# Fitting a minibinder to a helical surface of UDP-2,3-diacylglucosamine hydrolase

This site posed a problem of mixed chemistry: aromatic and aliphatic side chains lay along the target's helices, interspersed with acids, bases and amides. A binder had to cover the greasy parts without stranding charged groups away from water. The target was UDP-2,3-diacylglucosamine hydrolase from Gammaproteobacteria incertae sedis, and the binder was a three-helix protein of 77 residues.

Target sequence: MPDKLIISDLHLSGSRPATIHLFLRFLREQTSDAEHLYILGDLFDAWIGDDDTTPPVPQIIEGLATLTNQGCKLSVMHGNRDFLLGEKFVAATGCSLLPDPFVVDFNGTATLLMHGDLLCSDDQEYLQARKLLRSTAFIENFLSRSIQERRELAVQYRKRSGEVISLKSADIMDVNQETVEEYMRNSGVIQLIHGHTHRPAMHQFSLDGQHARRYVLEDWHDDSGAYIRISGNSIIQEIFC

Starting binder: MSEELREKVREFLRLFREERNSGSSSREDRRRIREERQEVLEEIVEEVERAEENGVSREELNKIFALVMELFPLFIR

Co-folded model of the target and the binder:
């Protein structure tokens, strides 16, 4: 049975060339036997629009296009840093954009895929801001600006977000377990895979009398990239170096 | 609508700065400021959603964006 690979939170940017090179190696070396690659959000540290051709964007697009041209399916979910990925990105890479949440069947096991930010329901300010950032008012105006203006805004946003995060308790920055269970129950699943929190683990718990599992993907680093490999009924977290 | 939204954005920013400047204040006081700020933010979101449902002009959307842009640096995770 061909393998499925799942990654998340690579946060690729021009300031992290080692992570980009690691990812491009991953695409060449680890996907040769894979039928499907899933990216559960935050592939890019800041996606400012599909019309941005600033290096290293073309290299990354080419690597993804090569993957899909060779027959591996590519599914990409929006994260909180790259929710502006749109139709030009899809056309250039050959990917499918997934809604969040999304149910997929992995060899007879229904699995819920999410980026993970919707699960952090104790952080109400973030969830409200999420609605504003995805509003027509924001998206149309932001994309109408020059690429240089958008880049400057993204730099300011990143700087200020670090200040706000430092004011929040660690508890509200993680998932809310009741919210996790509600999403899984509403989707009819006992298996969830997500990223966003950068708190890699496999959690086991009882969900309405059934043994449920939640896998949290690790973010990528300059010298290592975590991924989940699904082979048959096996789910294994692995590290690419 | 845009004047009322502008006042709400100013209030949100004032409350944000108040919490940030309250390092010596009690934990209860900082919590109260955050709760009030969350209420103002909810009102801002509702106003924007209502405006979009009612089909406001491109010019009105641009004015709404300018106001909301003062908030967005505060929310990126």
């Amino acid at each position: 049975m061909p393998d499925k690979l799942i990654i998340s939170d690579l946060h690729l940017s021009g300031s992290r060339p080692a992570t980009i090179h690691l990812f491009l190696r991953f695409l060449r070396e680890q996907t040769s036997d894979a039928e499907h690659l899933y990216i559960l959000g935050d592939l890019f540290d800041a996606w400012i629009g599909d019309d941005d051709t600033t290096p290293p964007v073309p290299q990354i697009i080419e690597g993804l296009a090569t993957l899909t041209n060779q027959g591996c399916k590519l599914s990409v979910m929006h994260g909180n840093r790259d929710f502006l990925l749109g139709e030009k990105f899809v056309a250039a890479t050959g990917c499918s954009l997934l809604p969040d949440p999304f149910v997929v069947d992995f060899n007879g096991t229904a699995t819920l895929l999410m980026h993970g930010d919707l699960l952090c329901s104790d952080d109400q300010e973030y969830l409200q801001a999420r609605k504003l950032l995805r509003s027509t008012a924001f998206i149309e105006n932001f994309l109408s600006r020059s690429i240089q203006e958008r880049r400057e805004l993204a730099v300011q946003y990143r700087k200020r977000s670090g200040e706000v995060i430092s004011l929040k308790s660690a508890d509200i920055m993680d998932v809310n377990q009741e919210t996790v269970e509600e999403y899984m129950r509403n989707s009819g699943v006992i298996q969830l895979i997500h990223g966003h929190t950068h708190r890699p683990a496999m959690h086991q718990f009882s969900l309405d009398g059934q043994h449920a599992r939640r896998y949290v993907l690790e973010d990528w680093h300059d010298d290592s990239g975590a991924y989940i490999r699904i082979s048959g009924n096996s789910i294994i977290q692995e590290i690419f170096c | 609508m845009s004047e009322e939204l502008r006042e709400k954005v100013r209030e949100f920013l004032r409350l944000f700065r108040e919490e940030r400047n309250s390092g010596s204040s009690s934990r209860e006081d900082r919590r109260r400021i955050r709760e009030e700020r969350q209420e103002v933010l909810e009102e801002i979101v509702e106003e924007v959603e209502r405006a979009e449902e009612n089909g406001v002009s491109r010019e009105e959307l641009n004015k709404i964006f300018a106001l909301v842009m003062e908030l967005f640096p505060l929310f990126i995770r």

All structures and effects described here came from computation rather than experiment. Residues numbered up to 77 below are the binder's, and those with higher numbers are the target's.

## Arg37→Lys and Glu49→Gly

The first mutant, with Arg37→Lys and Glu49→Gly in helix 2, ranked lower than the starting design. Lysine kept the salt bridge to the target's Glu125, and Glu49 had only grazed Lys131, so the contacts explained little. Glycine may have destabilized the helix, but the swaps were not tested separately.

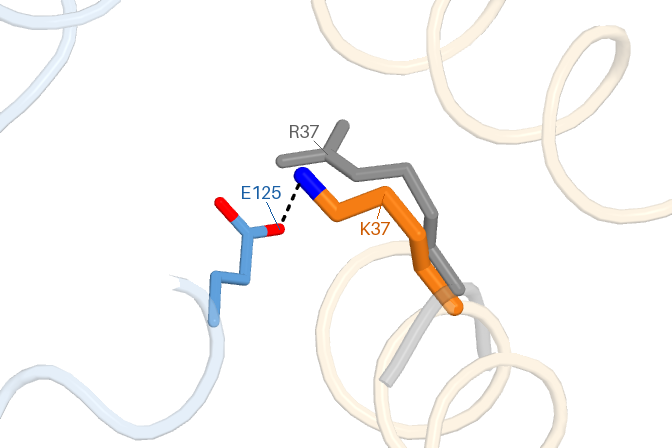
Arg37→Lys beside the target's Glu125, with the old side chain in gray, the new one in orange and the target in blue. These views use one predicted model apiece and draw its polar contacts as dashes; the description keeps to bonds found in a majority of the models.

## Val45→Met, Val48→Ser and Pro73→Tyr

Combining Val45→Met, Val48→Ser and Pro73→Tyr had a strongly negative predicted effect, and the binder could no longer be placed reliably. Both valines had rested on the target's Leu132, while Pro73 had lain against Tyr157 and Arg160. Serine probably made a poor partner for a leucine, though either bulkier replacement could also have spoiled the fit.

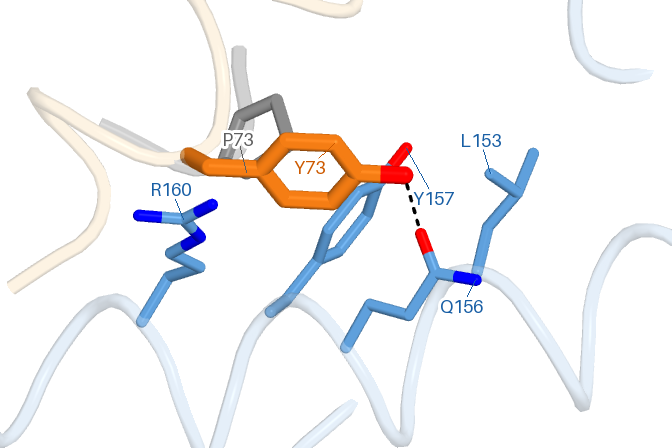
Pro73→Tyr with the target's Leu153, Gln156, Tyr157 and Arg160.

## Arg37→Glu and Glu42→Asp

With Arg37→Glu and Glu42→Asp, the mutant was far less likely to bind than the start, by the model. No dependable binding arrangement emerged. Reversing the charge at 37 would have turned the salt bridge with Glu125 into a repulsion, and the shorter aspartate may have fallen short of Gln128, which Glu42 had touched.

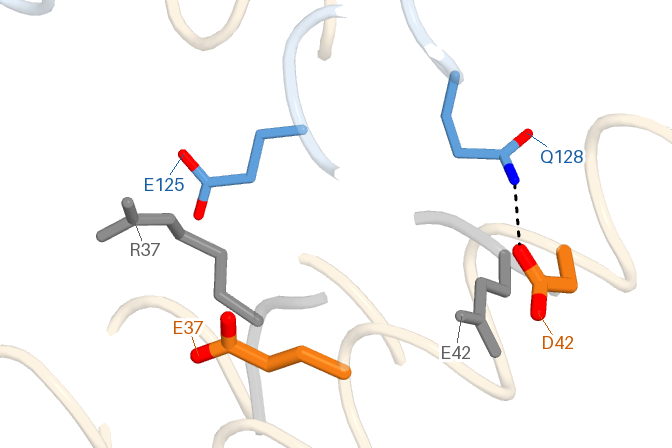
Arg37→Glu and Glu42→Asp with the target's Glu125 and Gln128.

## Phe65→Tyr, Pro73→Lys and Phe75→Ile

Three swaps in helix 3, Phe65→Tyr, Pro73→Lys and Phe75→Ile, gave a mutant that ranked higher than the start. Tyr65 stayed on the target's Phe138 and Asn141, exchanging Arg145 for Ala137. Lys73 retained the packing against Tyr157 and Arg160 and hydrogen-bonded to Gln156, although a backbone bond to Ser161 disappeared. Whereas Phe75 had touched Ala129, Ile75 met Glu125 and Tyr126, and its backbone bonded to Lys168.

Lysine plausibly suited its site by offering a hydrocarbon stem with a polar tip, but the credit belonged to the set. Elsewhere, Glu49 gained a salt bridge to Lys131. All three swaps were carried forward.

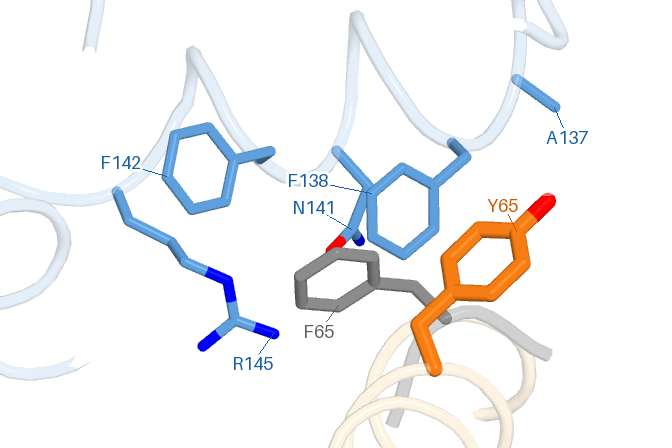
Phe65→Tyr among the target's Ala137, Phe138, Asn141, Phe142 and Arg145.

## Tyr65→Arg and Arg77→Asp

The mutant bearing Tyr65→Arg and Arg77→Asp ranked far lower than the best design so far, and its position on the target was uncertain. It gave up the ring that had leaned on Phe138 and put an acid where Arg77 had paired with Asp123. Either change could have been costly.

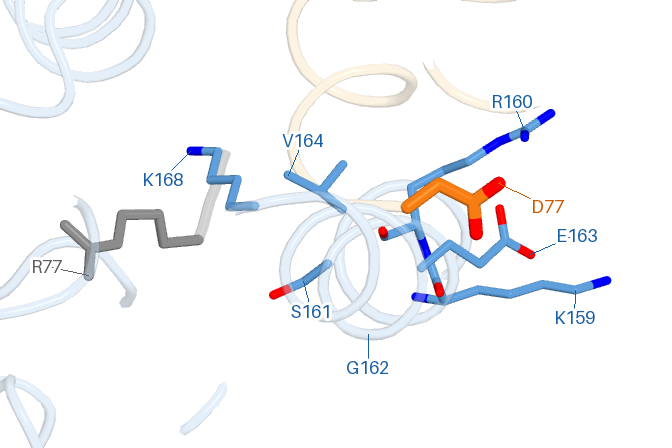
Arg77→Asp, with the mutant laid onto the earlier design's pose, near the target's Lys159 through Val164 and Lys168.

## Ala66→Asp and Arg77→Pro

For Ala66→Asp with Arg77→Pro, the predicted effect was positive. Alanine had scarcely reached the target's Arg145, whereas aspartate formed a salt bridge with it, despite the nearby Glu149. At the binder's tail, proline surrendered the bridge to Asp123 but removed a positive charge from beside Lys168. It packed against Tyr126 and Ile165 and kept a backbone hydrogen bond to Arg81. The new ion pair, a stiffer tail or both may have helped, and both swaps were kept.

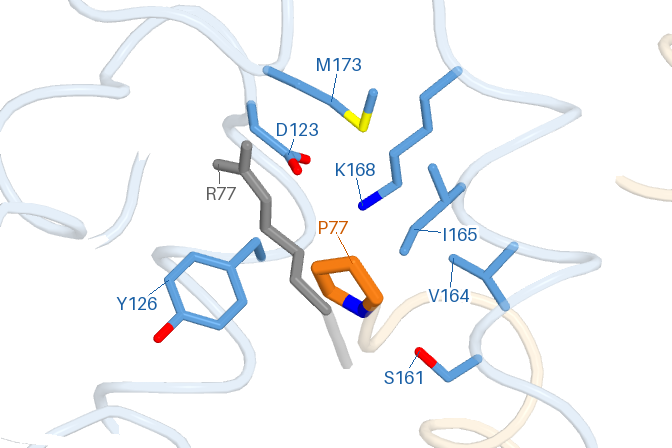
Arg77→Pro with target residues including Asp123, Tyr126, Ile165, Lys168 and Met173.

## Asn62→Leu, Tyr65→Glu and Lys73→Val

Together, Asn62→Leu, Tyr65→Glu and Lys73→Val made binding much less likely, by the model. Leu62 touched Asn141 without the former hydrogen bond. Glu65 kept tyrosine's partners but brought a charge against the nonpolar Ala137 and Phe138. Val73 reached only Gln156 and no longer bonded to it. Each position arguably had a poorer chemical match.

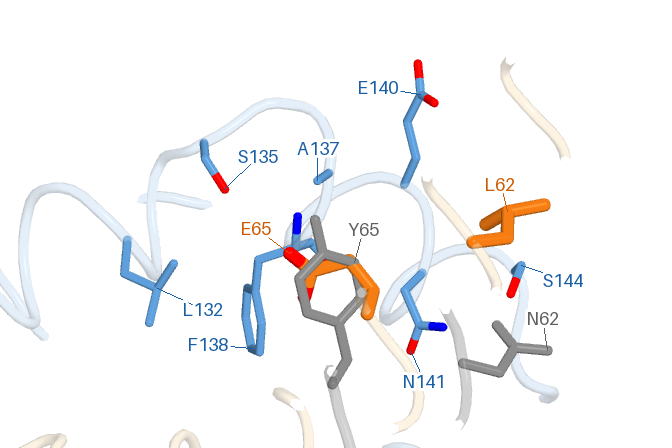
Tyr65→Glu and Asn62→Leu with target residues including Ala137, Phe138, Glu140 and Asn141.

## Glu52→Lys and Pro77→Leu

Pairing Glu52→Lys with Pro77→Leu had a large negative predicted effect. Lys52 touched Ala137 just as glutamate had. Leu77 held the backbone bond to Arg81 but lost proline's packing against Tyr126 and Ile165. The binder's Glu49, Tyr65 and Phe72 also lost interactions, suggesting a disturbance that spread beyond the swapped residues.

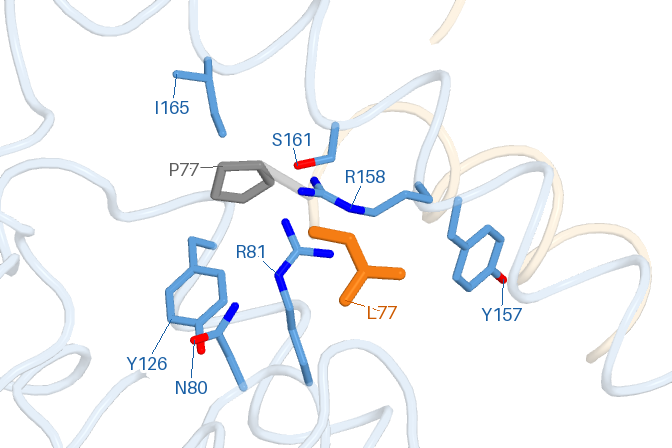
Pro77→Leu with target residues including Asn80, Arg81, Tyr126 and Ile165.

## Glu49→Leu and Asn62→Thr

With Glu49→Leu and Asn62→Thr, the design ranked higher. Position 49 traded its salt bridge with Lys131 for contact with Leu132, while threonine preserved the hydrogen bond to Asn141. Exposed salt bridges often contribute little because water competes for both charges, so covering a target leucine may have been the better bargain. The pair became part of the best design so far.

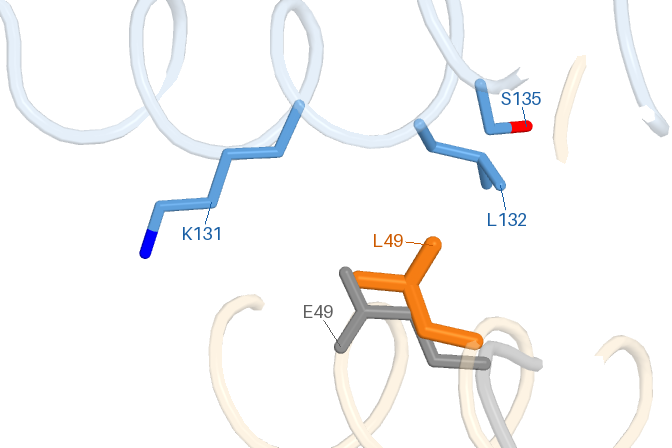
Glu49→Leu beside the target's Lys131, Leu132 and Ser135.

## Tyr65→Leu and Pro77→Ala

Introducing Tyr65→Leu and Pro77→Ala left the mutant ranked much lower. Leu65 touched Leu132 and Asn141 but let go of Ala137 and Phe138, including the hydrogen bond to the latter's backbone. Ala77 retained Ile165 while losing Tyr126 and Met173. Nonpolar character alone was apparently not enough for at least one of these positions.

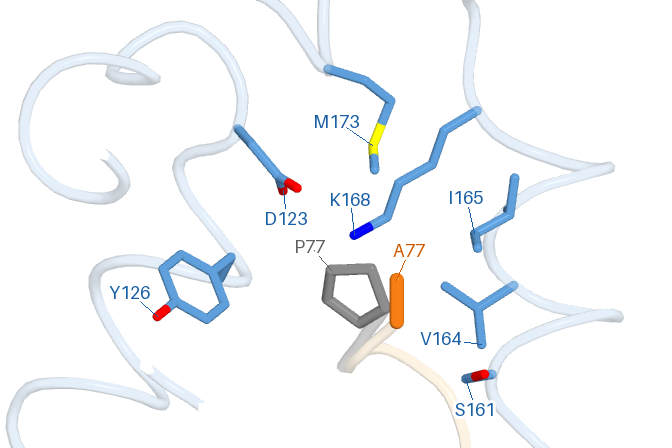
Pro77→Ala with target residues including Tyr126, Ile165 and Met173.

## Leu41→Val and Glu42→Lys

The predicted effect of Leu41→Val plus Glu42→Lys was roughly neutral. Valine stayed on Glu125 but no longer reached Gln128, against which Lys42 lay as glutamate had. That uncharged amide seemed to accept a neighbor of either sign. Neither swap was retained.

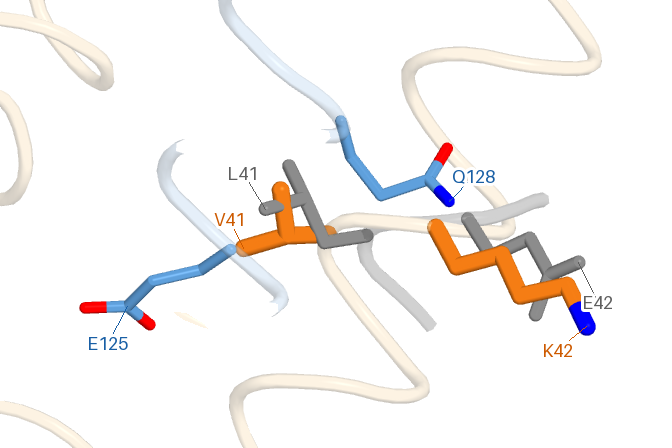
Leu41→Val and Glu42→Lys with the target's Glu125 and Gln128.

## Leu41→Asp and Lys73→Arg

By the model, the mutant with Leu41→Asp and Lys73→Arg was far less likely to bind. Asp41 lost Gln128, as valine had, but also set a carboxylate beside Glu125. Arg73 merely brushed Gln156 and Val164, forfeiting lysine's hydrogen bonds and packing. Conserving the charge had not conserved the fit, although either swap could have driven the fall.

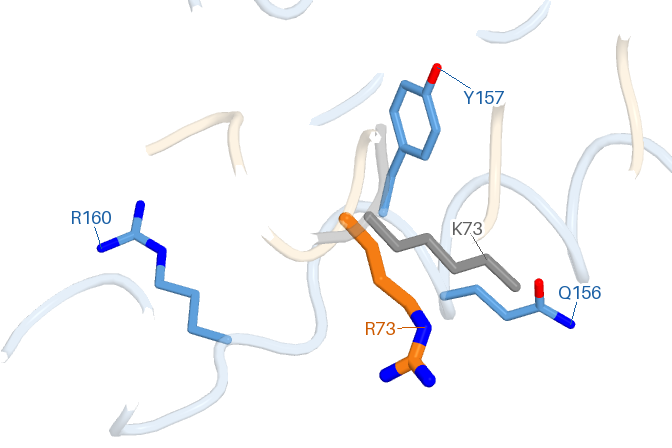
Lys73→Arg with the target's Gln156, Tyr157 and Arg160.

## Glu42→Lys and Leu74→Asn

A mutant carrying Glu42→Lys and Leu74→Asn ranked about level with the best design so far. Lys42 again lay against Gln128, and Asn74 hydrogen-bonded to Arg160, which leucine had hardly contacted. The binder's Arg20 also came close to that arginine, perhaps offsetting any gain. The swaps were left behind.

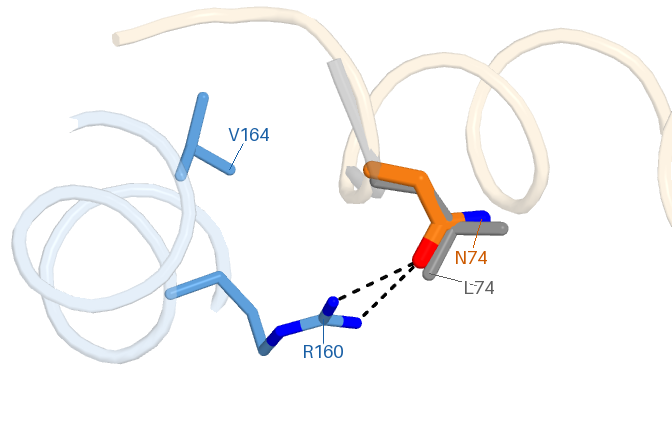
Leu74→Asn beside the target's Arg160 and Val164.

## Glu42→Lys, Leu74→Asn and Ile76→Val

Repeating Glu42→Lys and Leu74→Asn alongside Ile76→Val had essentially no predicted effect. The first two made the same contacts as before, and the smaller Val76 kept Tyr157 while releasing Tyr126. That contact seemed dispensable in this setting, and the best design so far stood.

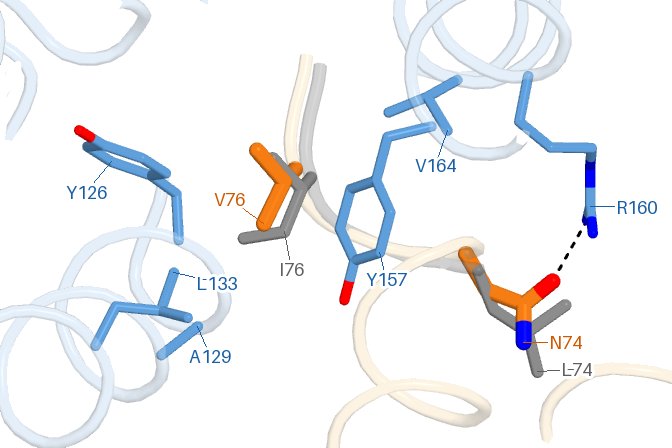
Ile76→Val and Leu74→Asn with target residues including Tyr126, Tyr157, Arg160 and Val164.

## Leu5→Val and Gln38→Ile

Leu5→Val and Gln38→Ile left the ranking about unchanged and were not adopted. Position 5, in helix 1, had no lasting contact with the target in either form. Ile38 lay against Gln124 and Glu125 as glutamine had, which suggested that the binder's amide was not needed there.

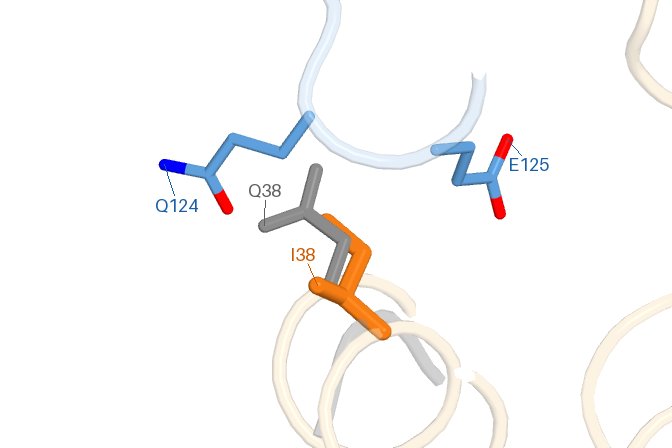
Gln38→Ile beside the target's Gln124 and Glu125.

## Leu61→Tyr and Ile75→Lys

For Leu61→Tyr with Ile75→Lys, the predicted effect was sharply negative. Locally, both looked reasonable: Tyr61 reached Ala137, where leucine had only skimmed Asn141, and Lys75 formed a salt bridge with Glu125. However, position 75 lost its backbone bond to Lys168, Leu49 came off Leu132, and the hydrogen bonds from Glu52 to Ser135 and Thr62 to Asn141 disappeared. The binder may have shifted to accommodate the new side chains, losing more than it gained.

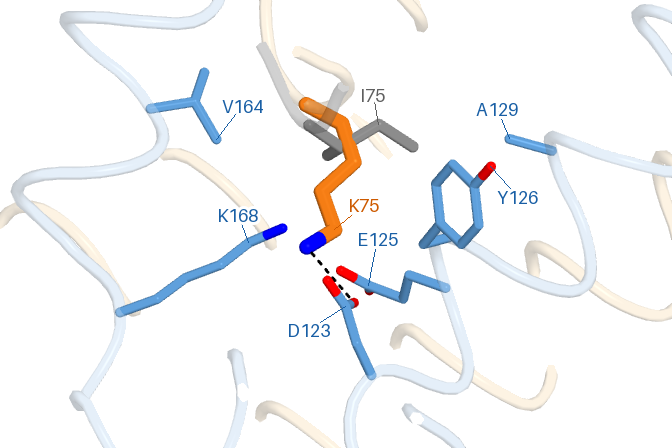
Ile75→Lys with target residues including Asp123, Glu125, Tyr126 and Lys168.

## The resulting design

The best design overall was the mutant that introduced Glu49→Leu and Asn62→Thr, having inherited Phe65→Tyr, Ala66→Asp, Pro73→Lys, Phe75→Ile and Arg77→Pro. It ranked far higher than the start, and its interface was predicted with confidence.

Final binder: MSEELREKVREFLRLFREERNSGSSSREDRRRIREERQEVLEEIVEEVLRAEENGVSREELTKIYDLVMELFKLIIP

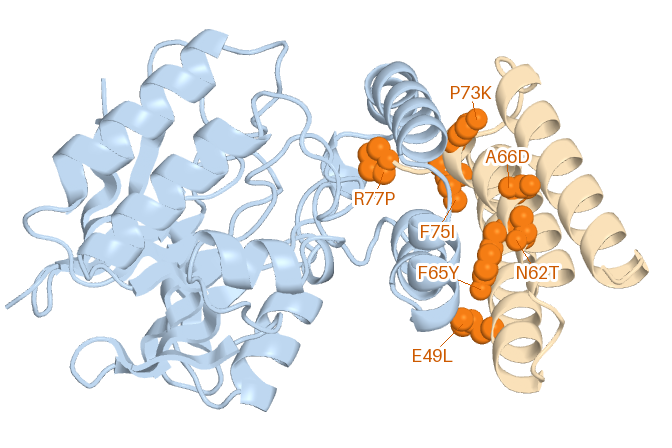
The whole final complex, with the target in pale blue, the binder in pale orange and the side chains that differ from the start as orange spheres.

## What this target wanted from a binder

The predictions favored an interface carried by helices 2 and 3 and the tail. At its nonpolar center, Val48, Leu49, Val68 and Phe72 gathered around the target's Leu132, while Met69 covered Phe138 and Leu153. Because swaps always came in groups, the preferences at single positions remained inferences.

The higher-ranked designs had an aromatic ring at 65 against Phe138, lysine at 73 along Gln156, Tyr157 and Arg160, isoleucine at 75, and proline at 77 against Tyr126 and Ile165. Around these, the predictions favored matched polar partners: arginine at 37 for Glu125, a small hydrogen-bonding residue at 62 for Asn141, and aspartate at 66 for Arg145. There was some latitude at 38, 42 and 74, and valine was tolerated at 41 and 76.

The predictions disfavored combinations that put acids at 37 or 41 near Glu125, serine at 48, glycine at 49 or lysine at 75. The same held for every mutant that removed the ring at 65 or replaced Lys73 or Pro77, even when the substitute kept the same charge or nonpolar character.